Researcher: The target is a bacterial CheW-like domain-containing protein: MKKEIRIRLKNRAIAMAQEPGQKKAASATIGVIAFTLAAETYAIESVFVREVYPLRDFTALPGVPPYIFGIINVRGQILPVVDLKKFFNLPEKGLGDLNRVIILYDDQMEFGILADVVHGTQDIEPEDILTVPPTVTGIGEEYLKGVTKERLIVLNAERLLCDKSIVVNEEAN

The starting minibinder is: QIYNEDYKIYLPAFKDKRLALPKVPYDENWRDTLREKLKDYQSPETIEELLDIIQKAYDKFIKENQ

Modeller: Every structure and binding effect here is a computed prediction rather than a measurement.

Researcher: Binder Y58 hydrogen-bonds to the target's G76 backbone and touches G76 and I78, while binder F61 lies against target N73, R75 and G76. I claim Y58F/F61Y is predicted to bind better than the start. Agree or disagree?

Modeller: Disagree; it is predicted to bind far worse, with no reliable pose. Losing the hydrogen-bonding hydroxyl at 58 or adding one at 61 could be responsible.

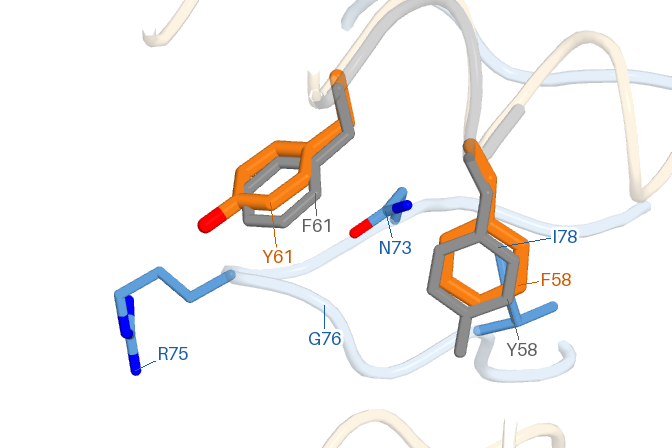
Y58F/F61Y near target N73, R75, G76 and I78, with old side chains gray, new ones orange and target residues blue. Here and below, any dashes link polar atoms that lie close in one sampled model; some don't hold up in repeat predictions, and the text doesn't count them.

Researcher: Binder Y10 pairs backbones with target I78 and contacts L79, M109 and E110; binder F14 touches target V64. Will the modelled grip be looser after Y10V/F14A?

Modeller: Yes, far looser, and the placement becomes uncertain. Shrinking both aromatics probably removes too much packing surface.

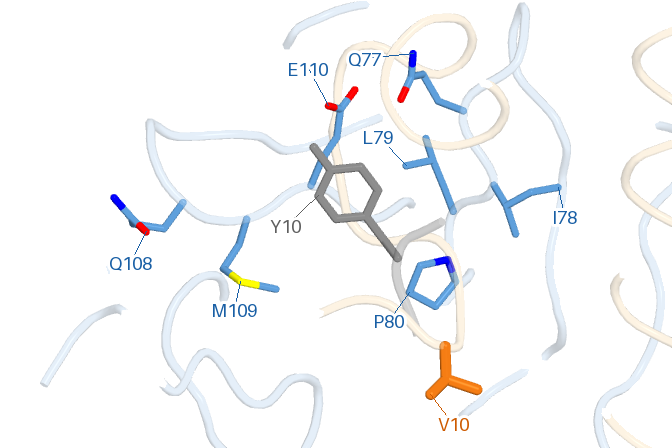
Y10V, laid onto the earlier pose, near target I78, L79, M109 and E110.

Researcher: Binder Y7 rests on target G76, and binder K17 hydrogen-bonds to target S165. Is Y7E/K17A a stronger predicted binder?

Modeller: No, a far weaker one, without a dependable pose. Either loop contact might matter.

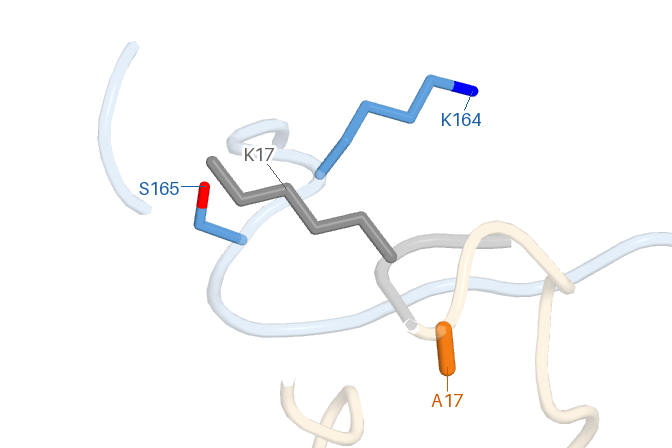
K17A near target K164 and S165.

Researcher: Both tyrosines replaced in Y7H/Y58L touch target G76. How would this mutant change the modelled interaction?

Modeller: It would weaken it greatly, leaving no trustworthy pose. Leucine cannot supply Y58's hydrogen bond, which may contribute.

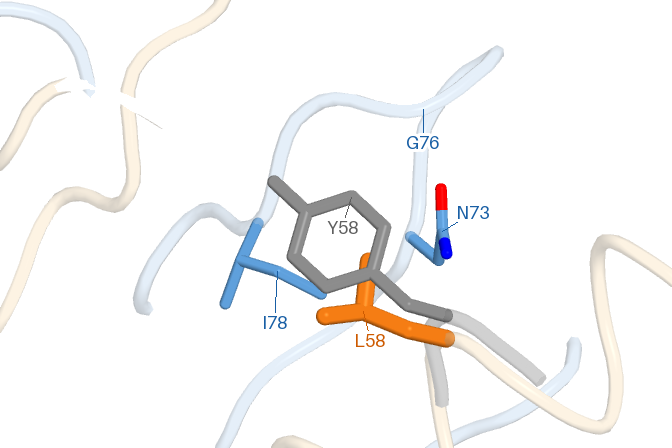
Y58L near target N73, G76 and I78.

Researcher: Y58M/F61Y changes both helix residues covering target G76. I claim better predicted binding. Agreed?

Modeller: No, it is expected to bind far worse. Both keep their packing partners, but position 58 loses its hydrogen bond, and binder K8 trades a bond to target Q77 for one to G76. Packing alone may not suffice, though F61Y could also hurt. The start remains the incumbent.

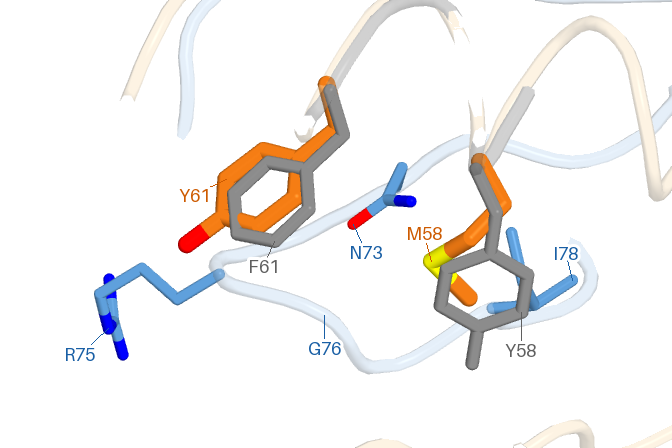
Y58M/F61Y near target N73, R75, G76 and I78.

Researcher: Binder L11 grazes target P80 and V167; binder L50 sits on target L61 and P62. Will the modelled target be held less tightly after L11F/L50Y?

Modeller: No, more tightly, making this the incumbent. F11 reaches target L61, while Y50 keeps leucine's partners and hydrogen-bonds to the P62 backbone. Aromatics plausibly suit this loop, covering its nonpolar side chains while a hydroxyl satisfies its carbonyl.

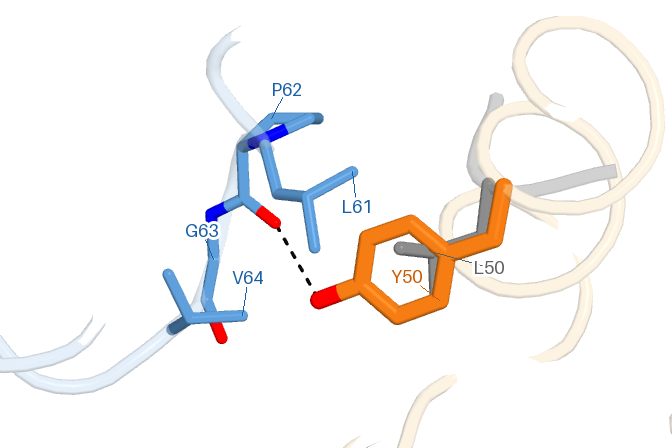
L50Y near target L61, P62, G63 and V64.

Researcher: Binder Q42 hydrogen-bonds to the target's G63 backbone, and binder A57 hardly reaches target N73 and I78. Is Q42Y/A57T expected to be stronger?

Modeller: Yes, stronger, and both swaps carry forward. Y42 loses that bond and only brushes target V64, but T57 packs against target N73 and I78, and binder I54 also meets I78. Binder K60 loses its salt bridge to target D57. Snugger helix packing may help, but neither swap can take sole credit.

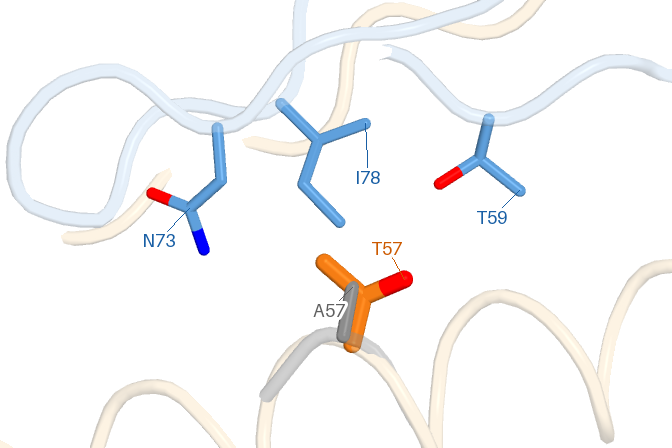
A57T near target T59, N73 and I78.

Researcher: Binder F11 contacts target L61, and binder L19 contacts target I68 and I166. What would F11L/L19F do to predicted binding?

Modeller: Weaken it. L11 still touches L61, but F19 moves onto target V167 and V168. The ring may not fit leucine's niche, or position 11 may miss its bulk.

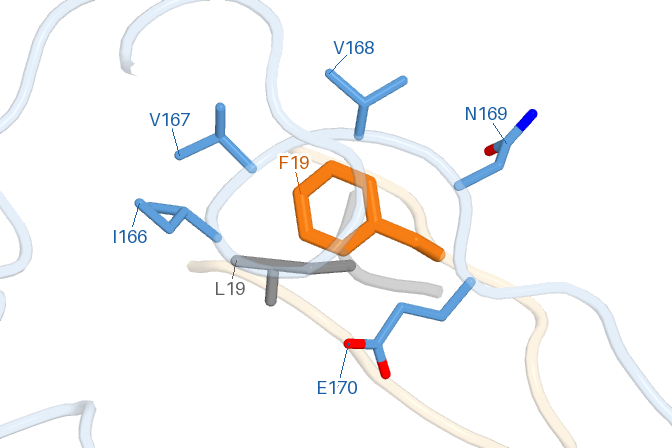
L19F near target I166, V167 and V168, with the old binder laid onto the new pose.

Researcher: Binder K8 touches target Q77 and bonds through its backbone to Q77 and I78; binder K23 skims target A172. I claim K8S/K23N improves predicted binding. Agree?

Modeller: Disagree; it's about equal, so the incumbent stays. S8 pairs backbones with target G76 and I78 and hydrogen-bonds to Q77, while N23 has no lasting contact. Position 8 seems to work mainly through its backbone.

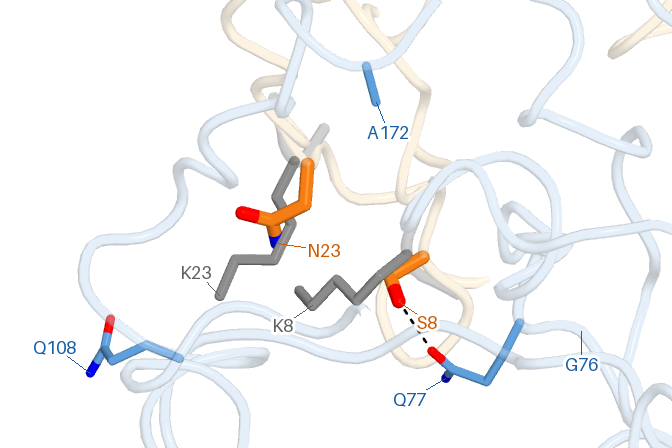
K8S/K23N with target G76, Q77, Q108 and A172.

Researcher: Binder D6 bonds through its backbone to target Q77, and binder K37 leans on target A172. Should we expect looser binding after D6E/K37I?

Modeller: No, about equally tight in the prediction, and neither is kept. E6 preserves the bond, which needs no particular side chain. I37 only grazes target E170 and A172, suggesting that contact matters little.

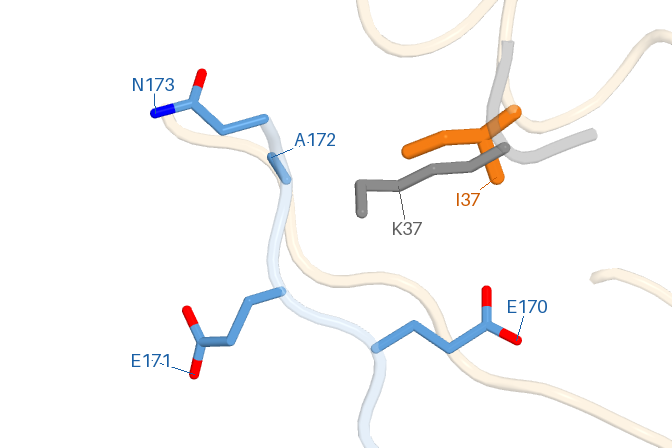
K37I near target E170, E171, A172 and N173.

Researcher: Binder I9 touches target I78, and binder I53 touches target L61. Is I9Y/I53V modelled as stronger?

Modeller: No, far weaker, with no settled pose. Tyrosine might crowd the strand pairing, or valine might leave a gap beside L61.

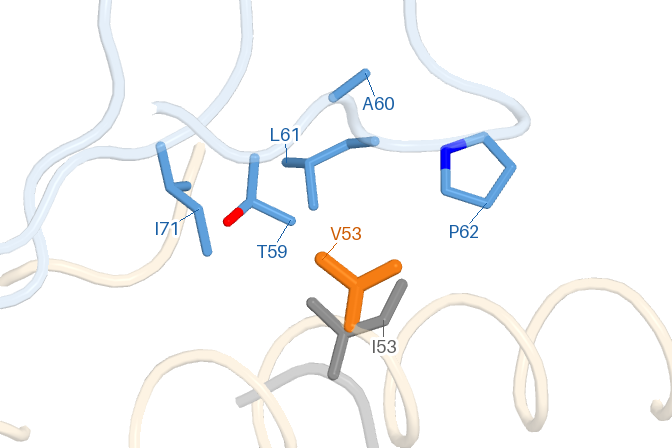
I53V near target T59, L61, P62 and I71.

Researcher: Binder A20 meets target N169; binder L21 meets target P80, M109 and F111. How would A20Y/L21F change the computed interaction?

Modeller: It would strengthen it, so this mutant becomes the incumbent. Y20 lies along target K164 and S165, and F21 adds target V82 and I166 to leucine's partners. Binder K17 and R18 gain hydrogen bonds to target V168 and S165, respectively. Together the rings probably fill a hydrophobic patch and steady the neighbouring target loop.

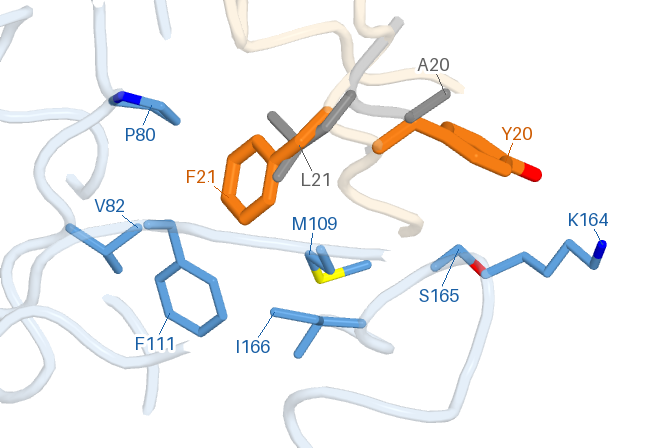
A20Y/L21F near target P80, V82, M109, F111, K164, S165 and I166.

Researcher: Binder F11 covers target L61, and binder F14 now covers target P65. I claim F11M/F14M is the better predicted binder. Agree?

Modeller: Disagree; it comes out far worse, lacking a credible pose. Methionine is hydrophobic too, so a ring's shape or rigidity may matter at one or both sites.

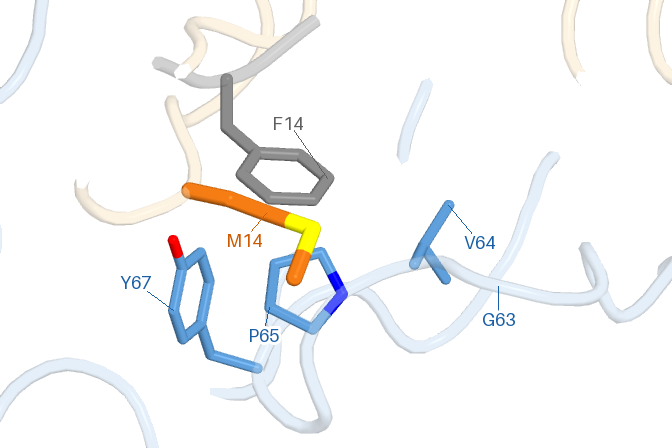
F14M, laid onto the earlier pose, near target V64, P65 and Y67.

Researcher: Binder K17 pairs backbones with target V168, and binder T57 contacts target N73 and I78. Will K17G/T57A loosen the modelled hold?

Modeller: No, it stays about as tight, and the incumbent stands. G17 keeps the backbone bond, while A57 scarcely touches threonine's partners. Threonine may be dispensable, or regained contacts, including binder K60's salt bridge to target D57, may compensate.

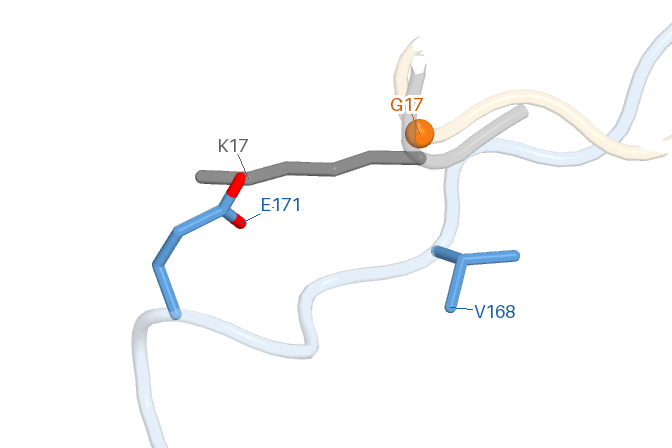
K17G near target V168 and E171.

Researcher: Binder P12 nestles among target L61, I68 and P80, with binder T57 still against target N73 and I78. Is P12F/T57H predicted to be stronger?

Modeller: No, weaker. Both keep their partners; F12 adds target V64, and H57 hydrogen-bonds to target T59. Those gains don't explain the result, but binder R18, Y20 and I54 lose packing, suggesting the extra bulk disturbs the fit elsewhere.

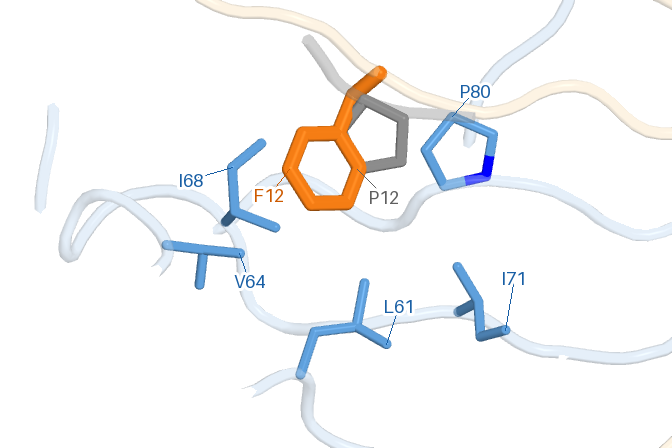
P12F near target L61, V64, I68, I71 and P80.

Researcher: Binder Y10 pairs with target I78 and spans L79, P80, M109 and E110; binder K17 pairs with target V168. How would Y10N/K17Y affect predicted binding?

Modeller: It would weaken it sharply. The pose shifts, N10 has no stable contact, and Y17 merely brushes target G63, V64 and P65. Bonds to target Q77 also vanish. Y10's ring may anchor the strand, although K17Y could share the blame.

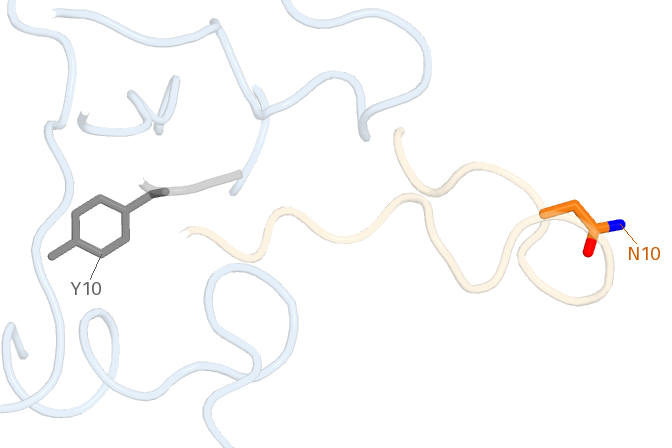
Y10N, with the old binder laid onto the new pose and no target residue close enough to draw.

Researcher: P12M/F61L replaces the proline against target L61, I68 and P80 and the ring against target N73, R75 and G76. I claim better modelled binding. Agree?

Modeller: Disagree; the prediction is far worse. M12 trades target L61 for V82, and the binder's new leucine hardly reaches target N73 and G76. Losing proline's rigidity or the ring's reach probably costs the fit.

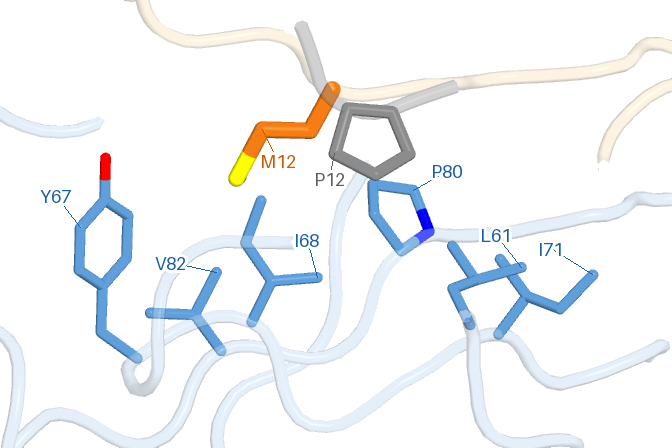
P12M near target L61, I68, P80 and V82.

Researcher: Which design ranks best overall?

Modeller: The incumbent carrying L11F/A20Y/L21F/Q42Y/L50Y/A57T, which has a confidently modelled interface and is predicted to bind far better than the start: QIYNEDYKIYFPAFKDKRLYFPKVPYDENWRDTLREKLKDYYSPETIEEYLDIIQKTYDKFIKENQ

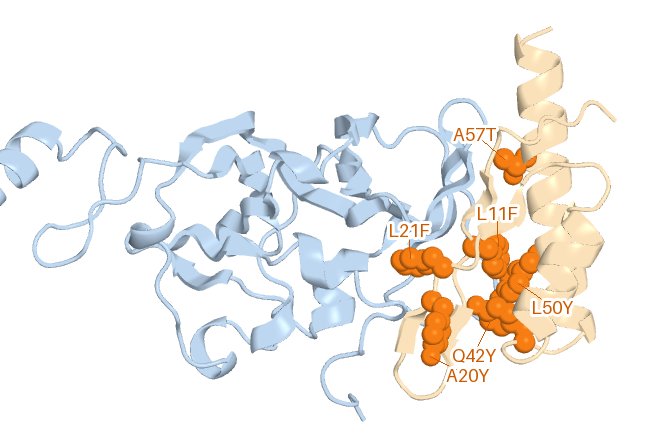
The final complex, with the target pale blue, the binder pale orange and side chains differing from the start as orange spheres.

Researcher: What does this target want from a binder?

Modeller: The predictions favor backbone pairing surrounded by well-fitted hydrophobic side chains. Binder positions 8 and 10 pair with target I78, and binder 17 and 19 with target V168 and I166. Around these they favor aromatics: binder Y10 and F21 over target P80 and M109, binder F11 and F14 along the target's L61–P65 loop, binder Y20 beside target S165, and binder F61 over target N73 and G76. Tyrosines at binder 50 and 58 both pack and hydrogen-bond to the target's backbone.

They also favor keeping binder P12 compact and I9, L19 and I53 aliphatic, while positions 6, 8, 23 and 37 look tolerant. They disfavor stripping interface rings, removing Y58's hydroxyl, or adding bulk merely to gain contacts. Since the swaps come in pairs, each single-position preference remains an inference.